Interviewer: The target is a Roadblock/LAMTOR2 domain-containing protein: MAQIDELIKEFSEQVEQILVTSIINLEDGTPMAGFTSDEDLDINIPVAYFSEVARRTLSALEASEMGEFQDMVMSTDQYYVLMRVIPGGSYVHFLAITTKGNWGIAKILMKKYAEKFAEALP

The starting minibinder is: SSNLTNAQLKAEVDKVRDKMKAVYLQVQGYKKAGPDAPGAKKKIEELREEMNRLGNEAYYLLDELYDRNAGDNPNVDIIAKLYKEAMRD

Co-folded model of the target and the binder:
């Protein structure tokens, strides 16, 4: 998994205003890789909670027959929280940036890396 | 869905990139003038707002190209870098 760690680090260097990012295994909610700009932040905490958000989103879309989960953006007064399902559907790319960042540019960077992450994941 | 061809979408991304480069160069010019230069802080804020508008425009164009599986676009890295450098204090 050294490749996935290199990819998440490379991705994080391109993203302005990043707080935290991770590749989350949707099956069990564990991080496959991650990065945070805040040395005091435990990546496992947001990963645990947002993995549940992603899994419940999958369930809601299935139950509502609304199609495949592709990505989402959540805005708070401090952050944009972004998620993108990695090709194959078993993992989600999680990212939080401050509201000083541009979520559109963040989304396109996540989209650029999606296939690369898919290739590096089991 | 867009009526533009892949080539037309790529050309539109090129235009947005060029606009972002022009905004980036203006930001860098005001940064070199320093925080004490008259109006520099306000002008940088206005240019950063424009950079955000351009970033959103680039997103919609590039997102469509990715959905069409139209290949990698080298402007993703260029646009991300221009945005990052313009926003860096």
């Amino acid at each position: 998994m050294a490749q996935i760690d290199e990819l998440i680090k490379e991705f994080s260097e391109q993203v302005e205003q990043i707080l935290v990012t991770s590749i989350i295994n949707l099956e069990d909610g564990t991080p496959m890789a991650g990065f945070t700009s805040d040395e005091d932040l435990d990546i496992n905490i947001p990963v645990a909670y947002f993995s549940e958000v992603a899994r419940r989103t999958l369930s809601a879309l299935e139950a509502s027959e609304m199609g495949e989960f592709q990505d989402m953006v959540m805005s708070t007064d401090q952050y944009y929280v972004l998620m993108r399902v990695i090709p194959g559907g078993s993992y989600v790319h999680f990212l939080a940036i401050t509201t000083k960042g541009n979520w559109g540019i963040a989304k396109i960077l996540m989209k650029k890396y999606a296939e690369k992450f898919a290739e590096a994941l089991p | 869905s867009s009526n533009l061809t892949n080539a037309q979408l790529k050309a539109e991304v090129d235009k947005v990139r060029d606009k972002m480069k022009a905004v980036y160069l203006q930001v860098q010019g005001y940064k070199k003038a320093g925080p004490d230069a008259p109006g520099a802080k306000k002008k940088i804020e206005e240019l950063r707002e424009e950079m955000n508008r351009l970033g959103n425009e680039a997103y919609y164009l590039l997102d469509e190209l990715y959905d069409r599986n139209a290949g990698d676009n080298p402007n993703v890295d260029i646009i991300a870098k221009l945005y990052k450098e313009a926003m860096r204090d």

Where do they meet?

Designer: The binder's second and third helices cover a target helix bearing Ile105, Ile108, Leu109 and several lysines, and reach loop residues including Glu16 and Asn102. All structures and outcomes here are computed, not measured.

Interviewer: Is glutamate in place of the binder's Leu62 a neutral substitution?

Designer: No, it's predicted to be detrimental. Both side chains reach from helix 2 to the target's Ile108, but a charge probably suits that greasy surface poorly. We keep the starting design as the template, our best so far.

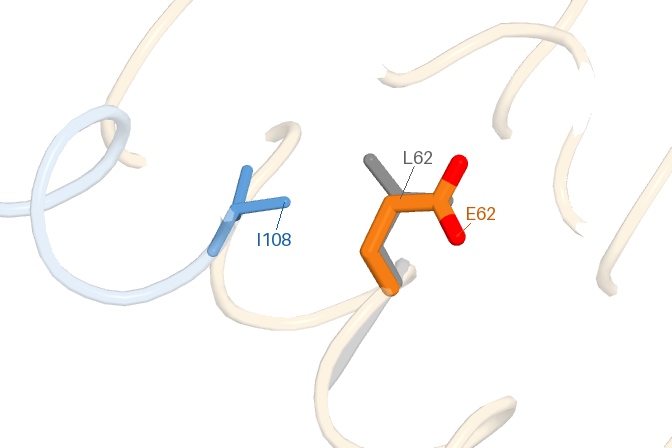
Glutamate in place of Leu62 beside the target's Ile108, with the old side chain gray, the new orange and target residues blue. These views use one predicted model apiece and draw its polar contacts as dashes; a bond that most other predictions lack is treated as absent in the text.

Interviewer: Would the binder bind better or worse with histidine in place of Arg88?

Designer: Neither, it should be similar. This loop arginine has no lasting target contact, and histidine only grazes the target's Glu16. Arginine stays.

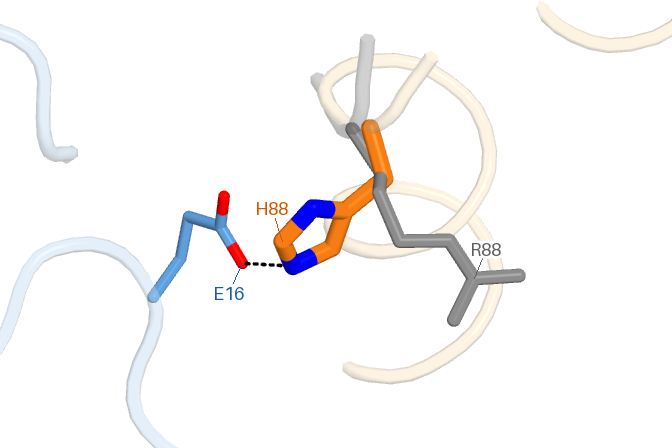
Histidine in place of Arg88, with the target's Glu16.

Interviewer: Does serine in place of Ala86 help or hurt?

Designer: Neither, by prediction. This helix 3 position doesn't engage the target with either residue, so the template stands.

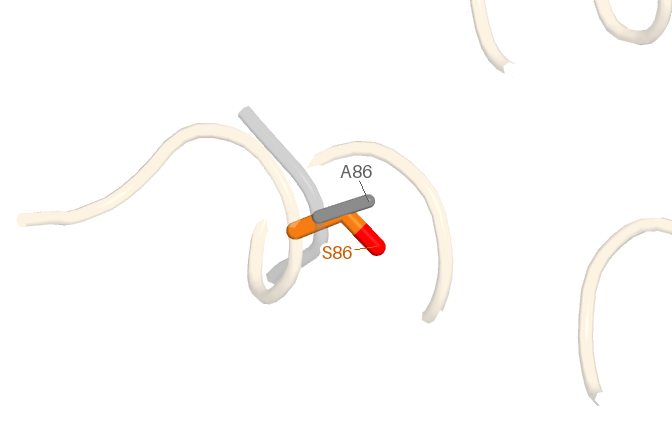
Serine in place of Ala86, with no target residue close enough to draw.

Interviewer: With phenylalanine in place of Tyr66, should we expect improvement?

Designer: No, expect no meaningful change. Either ring on helix 2 rests against the target's Ile108, Lys111 and Lys112, so the hydroxyl seems dispensable. We leave tyrosine.

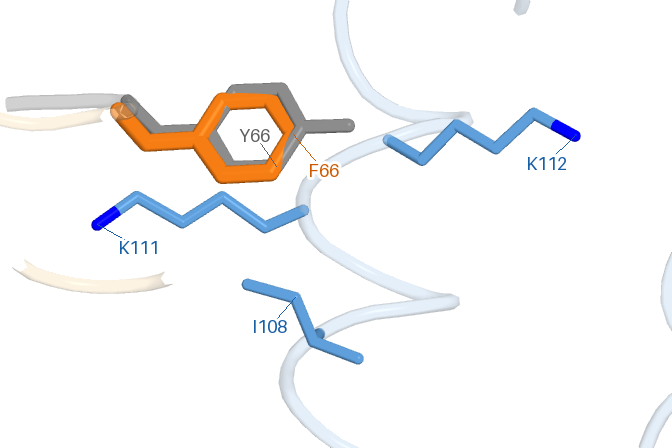
Phenylalanine in place of Tyr66, with the target's Ile108, Lys111 and Lys112.

Interviewer: What is the expected affinity change for glutamate in place of Asp77?

Designer: None to speak of. Both acids on helix 3 form a salt bridge with the target's Lys112. Glutamate gives up a hydrogen bond to the target's Gln14 and nears the like-charged Glu10, while the binder's Asp72 gains a bridge to Lys112. These may cancel out, and aspartate stays.

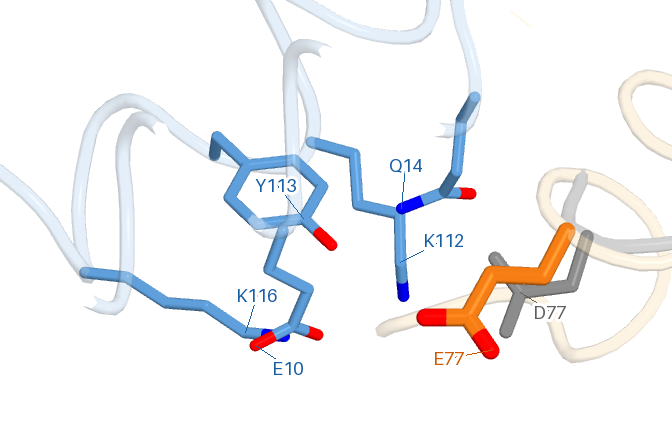
Glutamate in place of Asp77, with target residues including Glu10, Gln14 and Lys112.

Interviewer: Would histidine in place of Asp63 be worth keeping?

Designer: No, predicted binding declines. The aspartate on helix 2 pairs with the target's Lys111, and histidine lacks the negative charge to do so. That is a likely cause, though this design's placement is too uncertain to read contacts from.

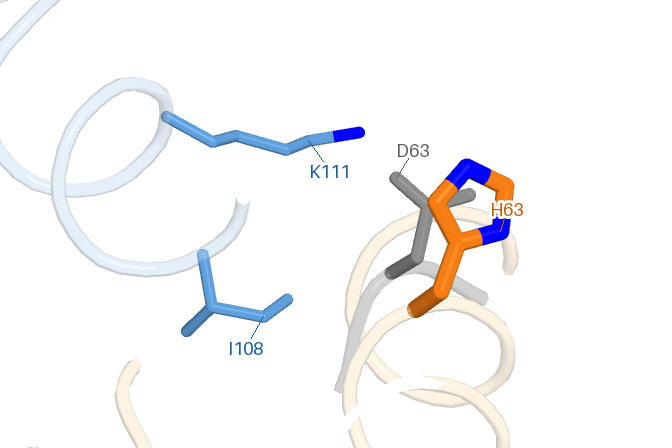
Histidine in place of Asp63, with the target's Ile108 and Lys111.

Interviewer: Is glutamate in place of Val76 neutral for binding?

Designer: No, it's predicted to be highly detrimental. Valine on helix 3 sits against the target's Ile108. The design yields no reliable binding arrangement, but burying a charge there would plausibly be costly.

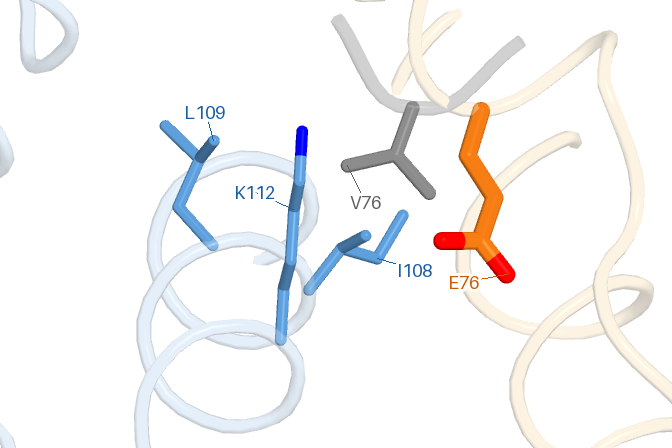
Glutamate in place of Val76, with the target's Ile108, Leu109 and Lys112.

Interviewer: Would binding be better or worse with serine in place of Val76?

Designer: Worse in the prediction, though less severely. The placement is again uncertain. Since a small, uncharged polar residue also loses ground, I infer that Ile108 needs a nonpolar partner. Valine stays.

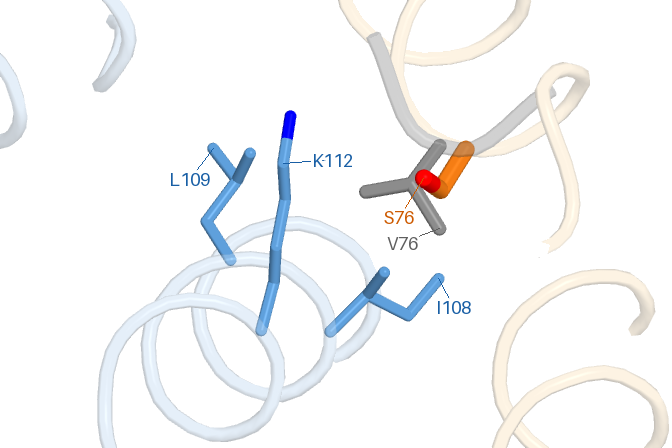
Serine in place of Val76, with the target's Ile108, Leu109 and Lys112.

Interviewer: Does phenylalanine in place of Tyr83 help or hurt?

Designer: It's predicted to help. Tyrosine on helix 3 lies against the target's Glu16, Asn102 and Ile105, and hydrogen bonds to the backbone of Lys100 and Asn102. Phenylalanine drops those bonds but keeps the packing and adds Gly101, while the binder's Ile79 now meets Ile105. Perhaps the ring settles better without a hydroxyl. This becomes the template.

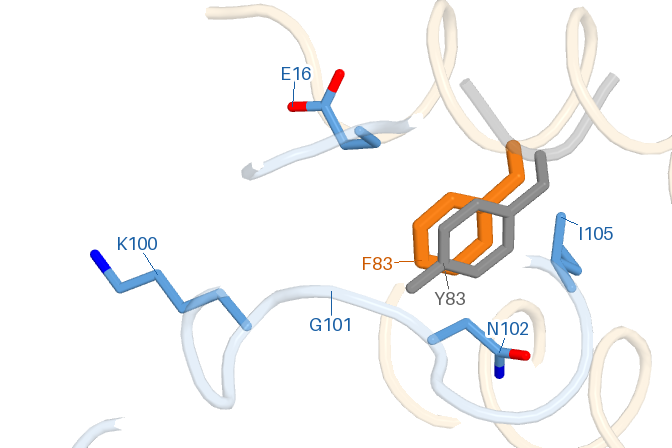
Phenylalanine in place of Tyr83, with the target's Glu16, Lys100, Gly101, Asn102 and Ile105.

Interviewer: Should we expect improvement from isoleucine in place of Phe83?

Designer: No, expect a steep decline. Isoleucine still touches the target's Asn102 and Ile105 but misses Glu16 and Gly101. Being hydrophobic seems insufficient without the ring's breadth, so we keep phenylalanine.

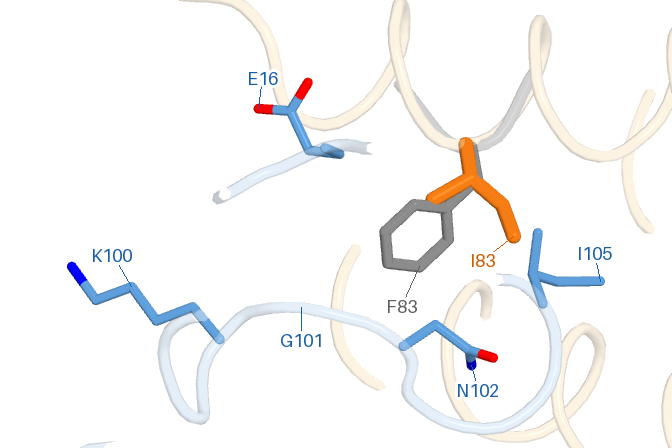
Isoleucine in place of Phe83, with target residues including Glu16, Gly101, Asn102 and Ile105.

Interviewer: On this template, what affinity change is expected for histidine in place of Arg88?

Designer: Essentially none. As before, histidine merely brushes the target's Glu16 where arginine has no firm contact, and we don't adopt it.

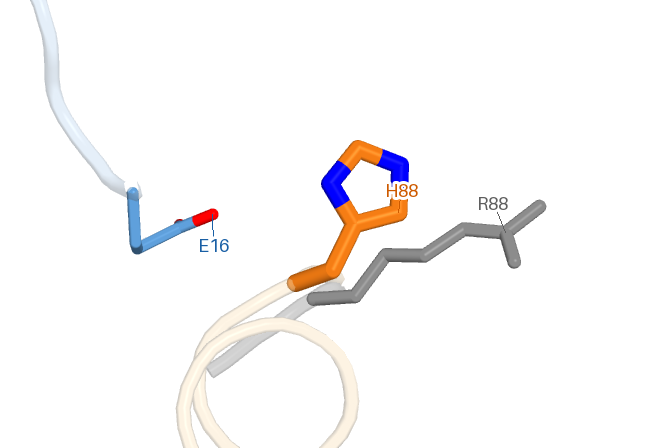
Histidine in place of Arg88, shown with the target's Glu16.

Interviewer: Would tryptophan in place of Tyr59 be worth keeping?

Designer: No, modelled binding weakens. Tyrosine on helix 2 covers the target's Trp103, Gly104 and Lys107, and hydrogen bonds to that lysine. Tryptophan extends the packing to Ile108 but loses the bond, which may matter more, or its bulk may fit poorly.

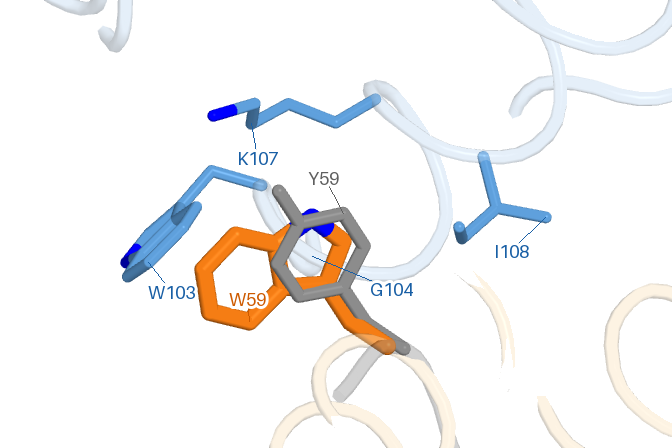
Tryptophan in place of Tyr59, with the target's Trp103, Gly104, Lys107 and Ile108.

Interviewer: Is proline in place of Ile79 a neutral substitution?

Designer: No, the predicted loss is large. Isoleucine rests on the target's Ile105, which proline hardly reaches, and the binder's Asp77 loses its bond to Gln14. Proline lacks a backbone NH, so it may also distort helix 3. The template stands.

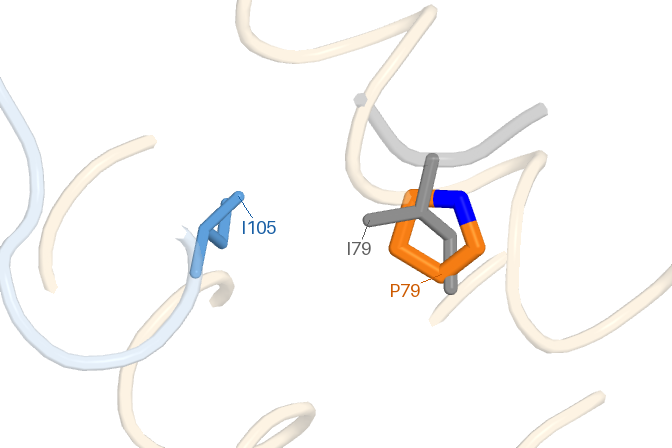
Proline in place of Ile79, with the target's Ile105.

Interviewer: Would binding be better or worse with glutamate in place of Asn73?

Designer: Better, as modelled. Asparagine on helix 3 has no stable target contact, whereas glutamate forms salt bridges with the target's Lys112 and Lys116, so complementary charge probably explains the gain. The binder's Lys84 also trades a backbone bond to Glu13 for a bridge to Glu16. This is the new template.

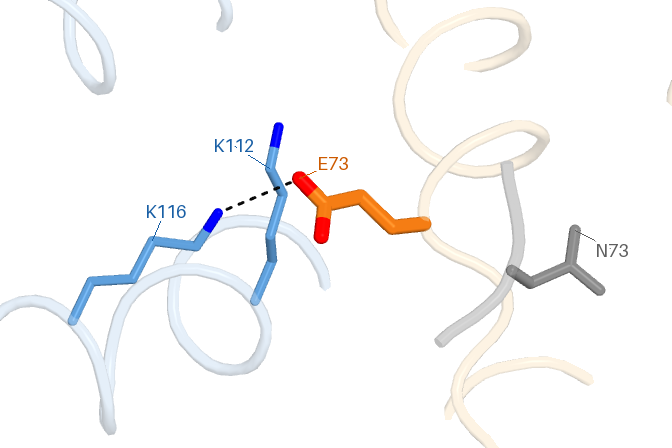
Glutamate in place of Asn73, with the target's Lys112 and Lys116.

Interviewer: Does serine in place of Tyr66 help or hurt?

Designer: It's expected to hurt. Serine retains the target's Lys111 but loses Ile108 and Lys112. Since phenylalanine is tolerated here, the ring's coverage seems to be what counts. Tyrosine stays.

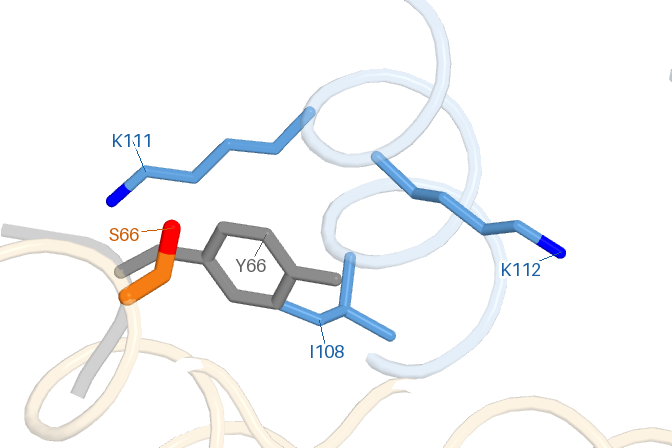
Serine in place of Tyr66, with the target's Ile108, Lys111 and Lys112.

Interviewer: With phenylalanine in place of Asn56, should we expect improvement?

Designer: Yes, improvement is expected. Asparagine on helix 2 hydrogen bonds to the target's Asn102, while phenylalanine spreads over Asn102, Trp103 and Gly104. Glycine has no side chain, leaving room for a ring, and that packing presumably outweighs the lost bond. This design becomes the template.

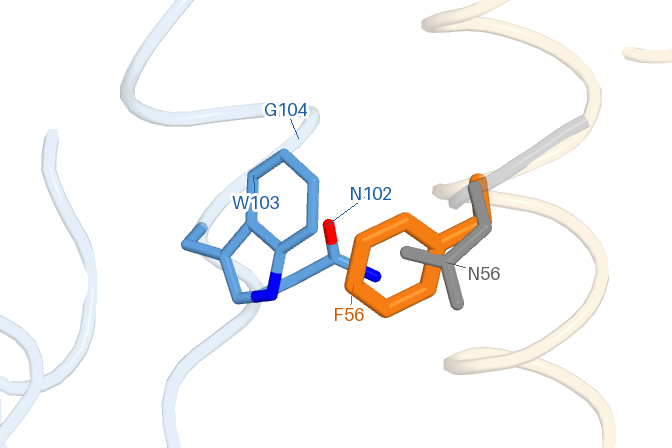
Phenylalanine in place of Asn56, with the target's Asn102, Trp103 and Gly104.

Interviewer: What affinity change is expected for phenylalanine in place of Met20?

Designer: Nothing appreciable. Methionine on helix 1 makes no regular target contact, and the ring only skims the target's Ile105. Methionine stays.

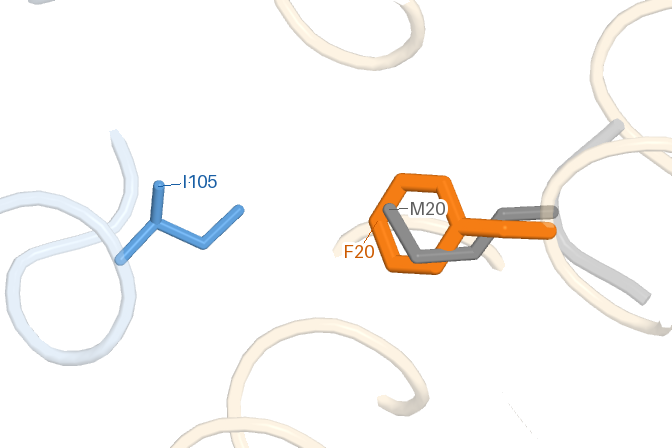
Phenylalanine in place of Met20, with the target's Ile105.

Interviewer: Which design is best overall?

Designer: The one carrying Phe56, Glu73 and Phe83, which has a confidently modelled interface and is predicted to bind far better than the start: SSNLTNAQLKAEVDKVRDKMKAVYLQVQGYKKAGPDAPGAKKKIEELREEMNRLGFEAYYLLDELYDRNAGDEPNVDIIAKLFKEAMRD

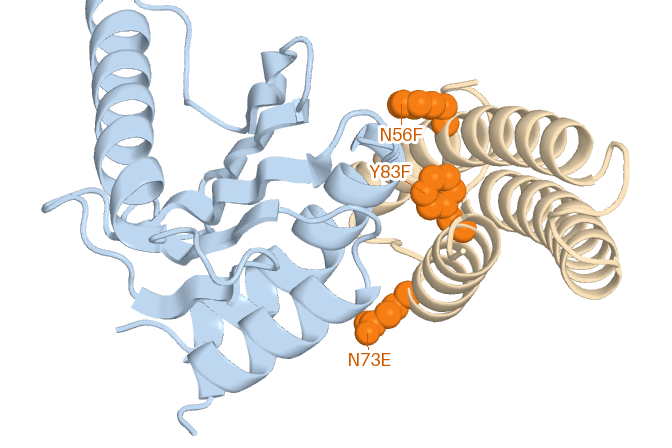
The final complex, with the target pale blue, the binder pale orange and side chains that differ from the start as orange spheres.

Interviewer: So what does this target want from a binder?

Designer: The predictions favor a nonpolar center, with the binder's Leu62 and Val76 on the target's Ile108, and isoleucine rather than proline at 79. Around it they favor rings: phenylalanine at 56 and 83 on either side of the target's Asn102, tyrosine at 59, and tyrosine or phenylalanine at 66. Acids at binder positions 63, 73 and 77 complement the target's Lys111, Lys112 and Lys116. The substitutions at 20, 86 and 88 matter little.

They disfavor polar or charged residues against Ile108, smaller side chains at 66 and 83, tryptophan at 59, histidine in place of the acid at 63, and proline within helix 3.